# Side chains at the interface of a Neuron navigator 2 minibinder

A phenylalanine sat in the middle of this binding site, one helical turn from an arginine and within reach of two binder helices. It belonged to the target, the calponin-homology (CH) domain of human Neuron navigator 2, and facing it was a 69-residue minibinder.

Target sequence: GFDTQIYTDWANHYLAKSGHKRLIRDLQQDVTDGVLLAQIIQVVANEKIEDINGCPKNRSQMIENIDACLNFLAAKGINIQGLSAEEIRNGNLKAILGLFFSLSRYKQ

Starting binder: DEEEPNEGLTIEEKVDRRERRLARIAARQLAAAGQGISVEVVESADDEALKKLADALYDQLEDVMVEAQ

This is the structural model for those sequences.
Amino acid sequence: GFDTQIYTDWANHYLAKSGHKRLIRDLQQDVTDGVLLAQIIQVVANEKIEDINGCPKNRSQMIENIDACLNFLAAKGINIQGLSAEEIRNGNLKAILGLFFSLSRYKQ
Amino acid sequence: DEEEPNEGLTIEEKVDRRERRLARIAARQLAAAGQGISVEVVESADDEALKKLADALYDQLEDVMVEAQ
Repeated sequence: GFDTQIYTDWANHYLAKSGHKRLIRDLQQDVTDGVLLAQIIQVVANEKIEDINGCPKNRSQMIENIDACLNFLAAKGINIQGLSAEEIRNGNLKAILGLFFSLSRYKQ
Repeated sequence: DEEEPNEGLTIEEKVDRRERRLARIAARQLAAAGQGISVEVVESADDEALKKLADALYDQLEDVMVEAQ
């Protein structure tokens, strides 16, 4: 849909600008392991997120990555109420769109 | 995919325009349901107000997307 493309373009703008080679090809699928999501947030916030597993092996490790991202955003004062690491890991489009909405407003 | 051309806009301006468009859609739906919010208020809305409108729209989209997908 329309919202996935604008956030794909937005995220890829920052990933490319920072020199990352891996870009988003499918927003809904590519953020579910939390690795690319953490990279996007780190570029946007210009700050490293601690304890990201770069090669998660199972659903639990992927959820831990997403939780670390959400906790990081909350520490920045970004409203993550109603966002669930489990729903994001599941590829729930509402959850993913809500996350990128909140993240993009922080950058505005 | 229909909205004003994005020529000459920064990525941040494109995102802001799309997010405010979503908020206007939500405001129209709430107004149609008698919930009393003005579409014109969206133009000056702060981040918190925009998020509340987007959340309302995403709740409705969840129902529609499950049915349509």

Every structure and change in binding described here came from a computational model judging predicted interfaces, and none was measured.

At the start, the binder's first helix ran past the target's Trp10 and Tyr7 toward Arg105, while its third helix lay across the target's Phe101 and Lys94. Each variant was made from, and compared with, the best design so far, called the reference.

1. D59Q, in the third helix, was predicted to leave binding about the same. The binder's Asp59 had formed a salt bridge with the target's Lys94, and glutamine replaced it with a hydrogen bond. A neutral polar partner apparently served that lysine about as well. The starting design remained the reference.

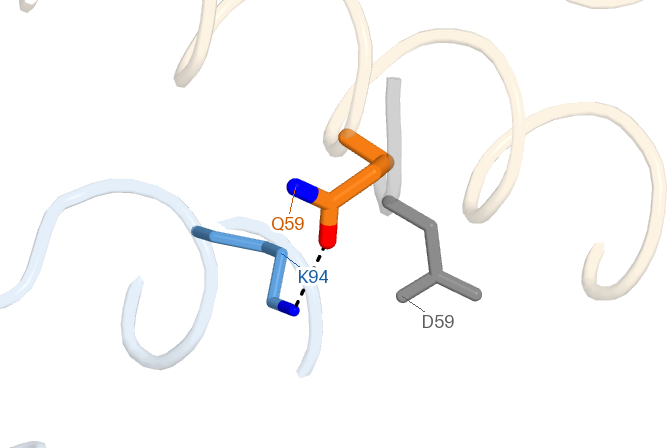
D59Q beside the target's Lys94, with the old side chain in gray, the new one in orange and the target residue in blue. Each close-up shows one of several predicted models, with close polar atoms joined by dashes; the text follows the consensus of the predictions, so the two can differ.

2. E2I, in the binder's N-terminal loop, was computed to be neutral and was not kept. Neither glutamate nor isoleucine made lasting contact with the target, which probably explains why so different a side chain mattered so little.

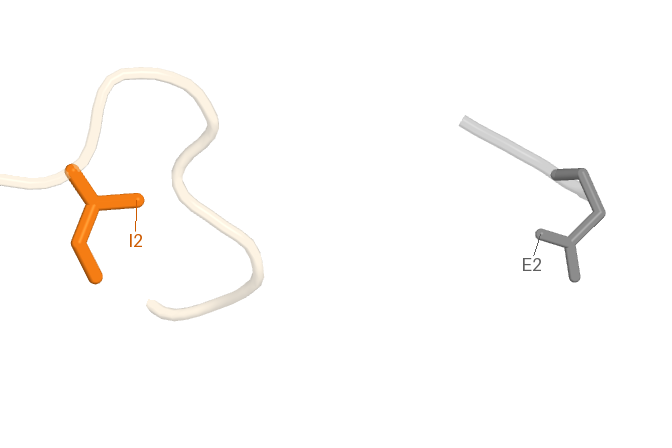
E2I, with the old binder laid onto the new pose and no target residue near enough to draw.

3. Together, E12L and E19Q in the first helix left predicted binding essentially unchanged. Leu12 gave up side-chain hydrogen bonds to the target's Trp10, Tyr14 and Gln108. Gln19 kept those to the target's Tyr7 and Ser104, and met Arg105 with a hydrogen bond in place of a salt bridge. Both charges seemed dispensable in this pairing, and the reference stood.

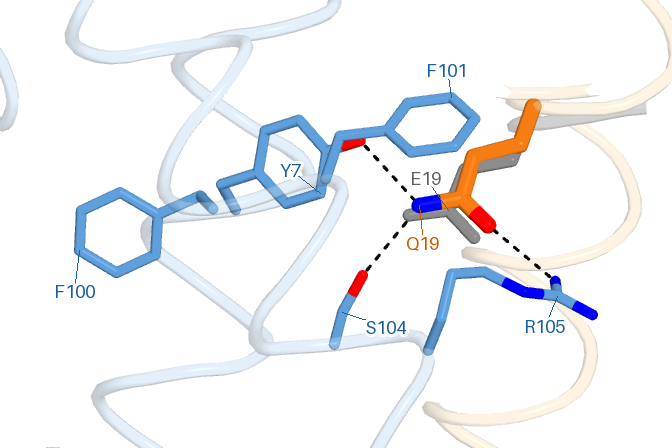
E19Q among the target's Tyr7, Phe100, Phe101, Ser104 and Arg105.

4. With K51D and Y58G in the third helix, the design was predicted to bind far better, and it became the reference. Lys51 had rested against the target's Phe101, whereas Asp51 made a backbone hydrogen bond with Arg105. Tyr58 had covered the target's Lys94, Leu97, Gly98 and Phe101, while glycine only grazed Phe101. The binder shifted, bringing its Asp55 into a salt bridge with Arg105 and its Leu61 onto Phe101. Shedding a bulky ring and a positive charge may have let the helix settle differently, but neither substitution could be credited alone.

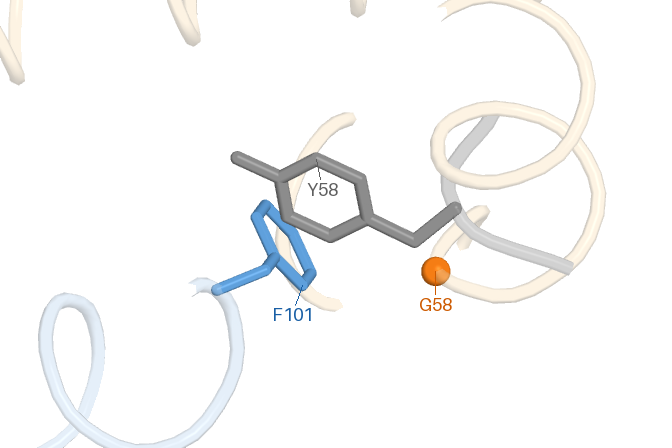
Y58G near the target's Phe101, with the old binder laid onto the new pose.

5. E19W and D51E were predicted to destabilize the complex greatly. Trp19 lay against the target's Phe101 and Arg105 but lost glutamate's hydrogen bonds to Tyr7 and Ser104 and its salt bridge to Arg105. The binder's Glu51 made no consistent contact. Both helices thus lost polar links, and this variant could not apportion the cost.

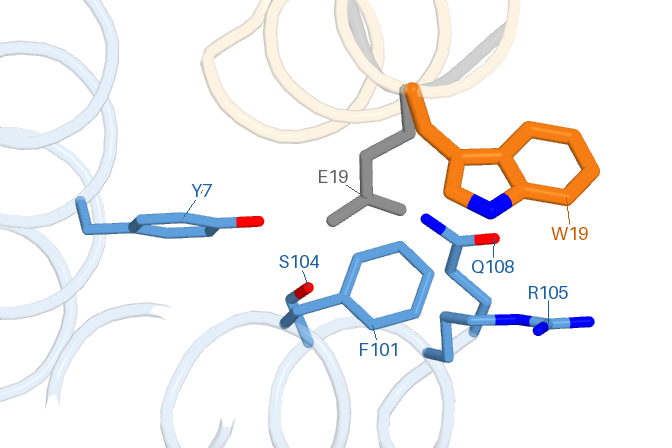
E19W with the target's Tyr7, Phe101, Ser104, Arg105 and Gln108.

6. On its own, E19L was computed to be unfavorable. Leucine still touched the target's Phe101, but a hydrocarbon side chain cannot hydrogen-bond to Tyr7 and Ser104 or pair with Arg105. Since glutamine had been tolerated, the hydrogen bonds probably mattered more than the charge.

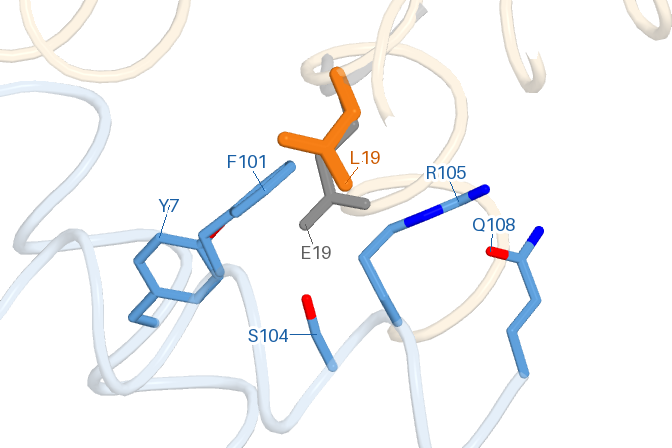
E19L facing the target's Tyr7, Phe101, Ser104, Arg105 and Gln108.

7. The variant carrying E19Y and A54D was predicted to bind far worse. Tyr19 leaned on the target's Phe101 and Arg105 without reproducing glutamate's polar bonds. Binder position 54 only brushed those residues before and after, though neighboring Asp55 lost its salt bridge to Arg105 as Asp51 gained one. The missing bonds at 19, the crowding of acids in the third helix, or both could have been responsible.

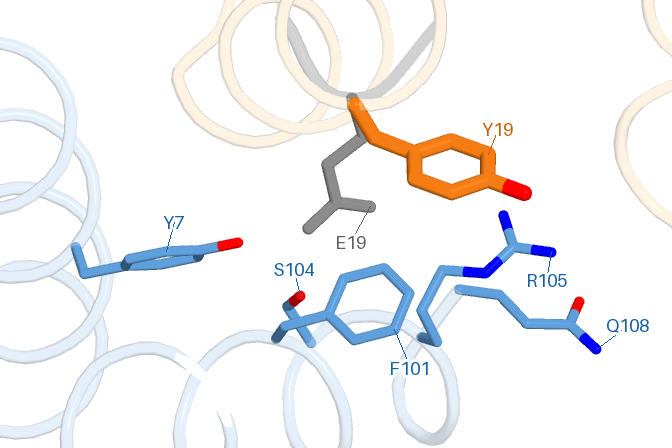
E19Y alongside the target's Tyr7, Phe101, Ser104, Arg105 and Gln108.

8. V66E, late in the third helix, was predicted to destabilize the complex. Like valine, glutamate lay against the target's Lys94, but it formed no salt bridge, and the binder's Asp59 lost its own to that lysine. Much of a lysine side chain is hydrocarbon, so a nonpolar neighbor may have suited this spot better.

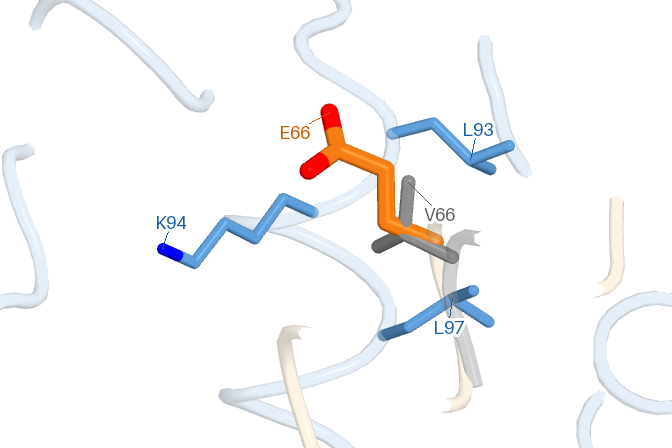
V66E beside the target's Leu93, Lys94 and Leu97.

9. D51E alone was computed to be strongly unfavorable. Longer by one methylene, glutamate rested on the target's Arg105 and hydrogen-bonded to the backbone of Tyr106. The backbone hydrogen bond with Arg105 disappeared, as did the binder's Asp55 salt bridge to it. Disturbing that arrangement probably outweighed new contacts from the first helix, and could also account for much of the loss in variant 5.

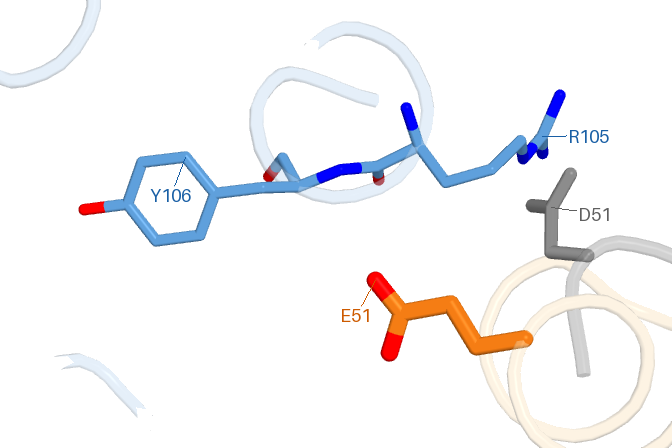
D51E near the target's Arg105 and Tyr106, with the old binder laid onto the new pose.

10. D16A, in the first helix, was predicted to bind slightly better and was carried into the reference. Asp16 had hydrogen-bonded to the target's Gln108, which alanine scarcely reached. The contacts did not explain the small gain, although alanine's preference for helices may have contributed.

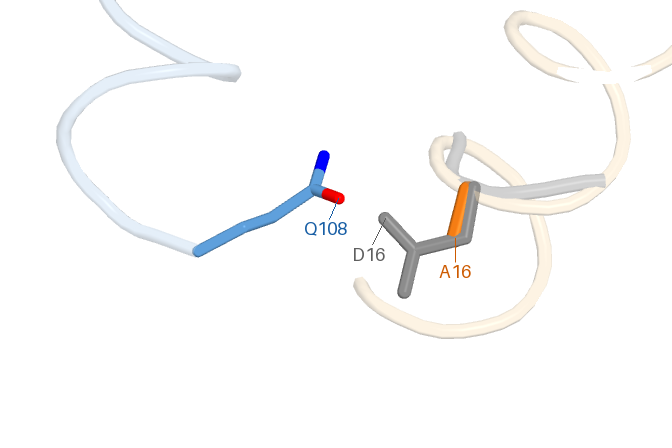
D16A next to the target's Gln108.

11. Combining A16N with D55Q made no appreciable difference to computed binding, so neither was kept. Asn16 gained a hydrogen bond to the target's Arg105 and touched Gln108, while Gln55 lost aspartate's salt bridge to Arg105. The gain and loss at that arginine may have cancelled.

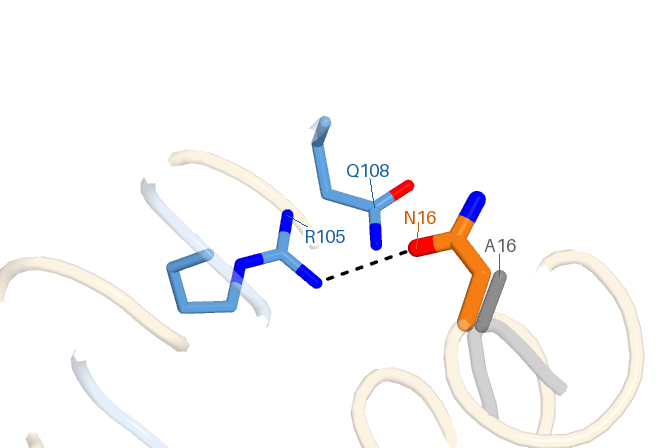
A16N with the target's Arg105 and Gln108.

12. E62Y, in the third helix, was predicted to bind worse. Glu62 had touched the target's Gly98, and tyrosine added Lys94, Phe101 and a hydrogen bond to Ser102. Farther along, however, the binder's Met65 lost contact with the target's Tyr7, and its Gln69 lost a hydrogen bond to the target's Gly1. The large ring may have made its contacts at the expense of the surrounding fit.

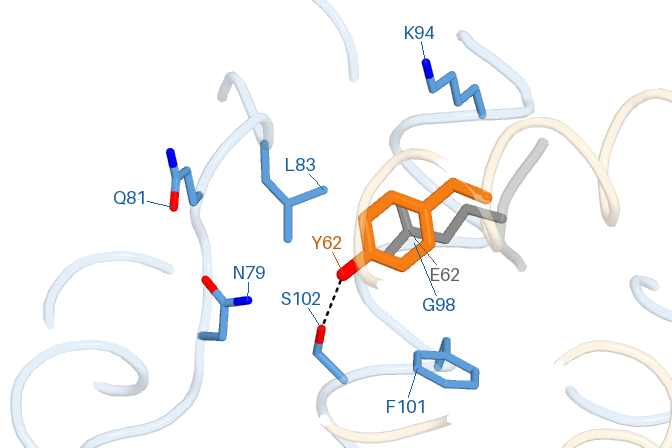
E62Y amid target residues including Lys94, Gly98, Phe101 and Ser102.

13. L61V was predicted to stabilize the complex, giving a new reference. Both leucine and valine sat against the target's Phe101, and with valine the binder's Ala54 also settled onto the target's Arg105. The shorter side chain plausibly let the third helix fit more closely while preserving a nonpolar contact with the ring.

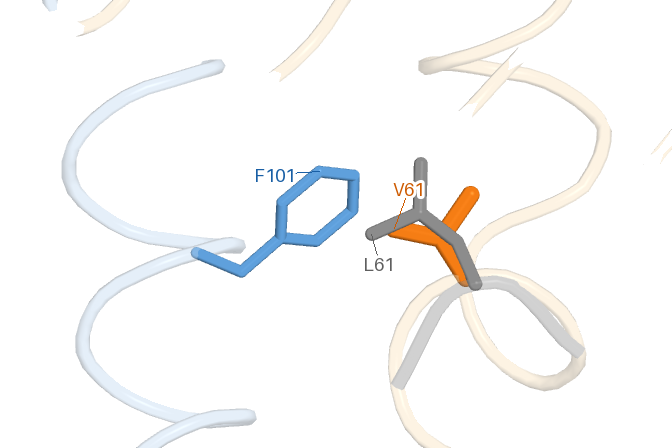
L61V against the target's Phe101.

14. At the binder's C-terminus, Q69M was computed to be roughly neutral and was not retained. Glutamine had hydrogen-bonded along the target's backbone from Gly1 to Thr4, whereas methionine kept only the contacts with Leu93 and Leu97. Hydrogen bonds between chain ends compete with water and may have been worth little here.

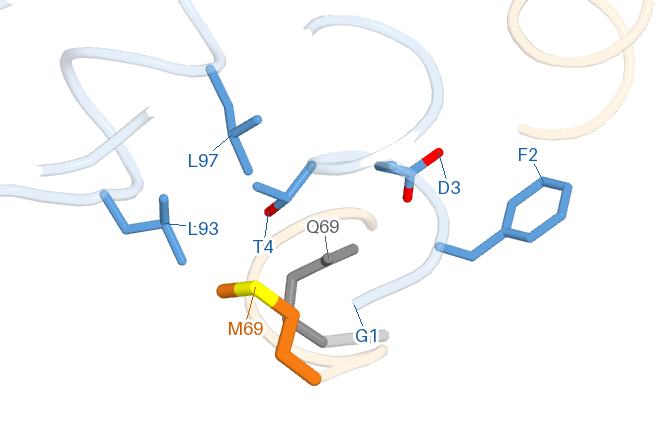
Q69M near the target's Gly1 through Thr4, Leu93 and Leu97.

15. For D1Q with M65V, the prediction was much worse binding. Binder position 1 stayed clear of the target in either form. Met65 had reached the target's Asp3, Leu97 and Phe101, but valine fell short of Phe101, and the binder's Asp51 lost a salt bridge to Arg105. Shortening position 65 was the likelier cause, though it was not tested separately.

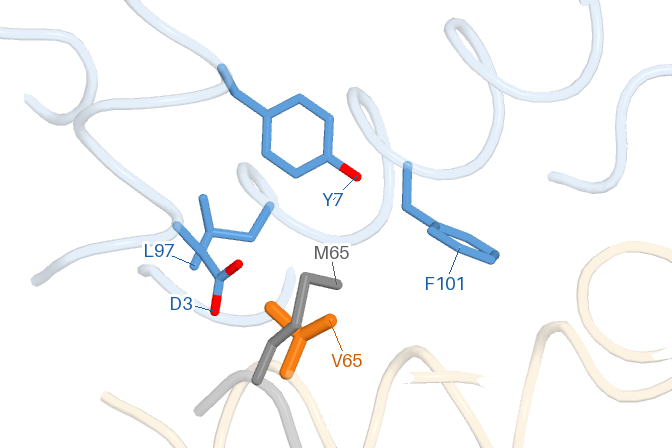
M65V with the target's Asp3, Tyr7, Leu97 and Phe101.

16. I11P and D51Y together were predicted to bind about as well as the reference, which stayed in place. Ile11 had touched the target's Asp9, Trp10 and His13, and proline retained only His13. Tyr51 lost the salt bridge to the target's Arg105 but lay against Arg105 and Gln108 and kept the backbone hydrogen bond. That bond may be why tyrosine was tolerated where glutamate was not, although the two substitutions could have offset each other.

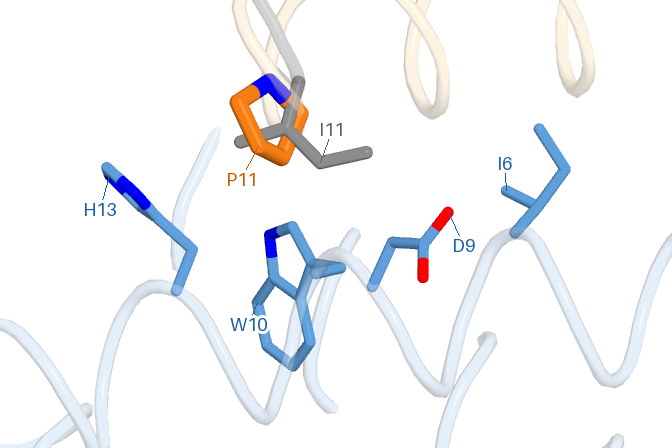
I11P beside the target's Ile6, Asp9, Trp10 and His13.

The best design overall was variant 13, which carried D16A, K51D, Y58G and L61V and was predicted to bind far better than the start.

Final binder: DEEEPNEGLTIEEKVARRERRLARIAARQLAAAGQGISVEVVESADDEALDKLADALGDQVEDVMVEAQ

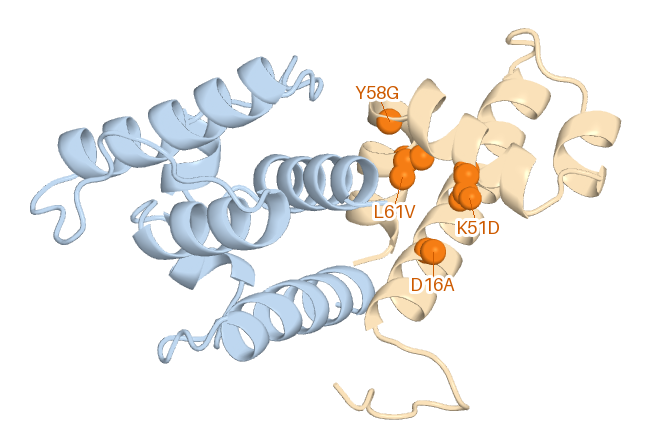
The final complex, with the target in pale blue, the binder in pale orange and the side chains that differ from the start as orange spheres.

Around the target's Arg105, the predictions favored precisely placed polar groups. Binder position 19 suited glutamate, or glutamine in the one pairing tried, with hydrogen bonds to the target's Tyr7 and Ser104. Position 51 suited a residue that kept the backbone hydrogen bond with Arg105, as aspartate did. Around the target's Phe101, they favored nonpolar binder residues of the right reach: small Ala54, compact Val61 and longer Met65, with Gly58 adopted alongside Asp51. The target's Lys94 accepted an acid or an amide at binder position 59, but preferred valine to glutamate at 66.

The predictions argued against leucine at binder position 19, glutamate at 51 and tyrosine at 62. Less certainly, because the substitutions came in pairs, they also disfavored aromatic rings at 19 and 58, aspartate at 54 and a shortened side chain at 65. Overall, they favored a close fit over Phe101 with the polar bonds beside it intact, more than added bulk or extra contacts.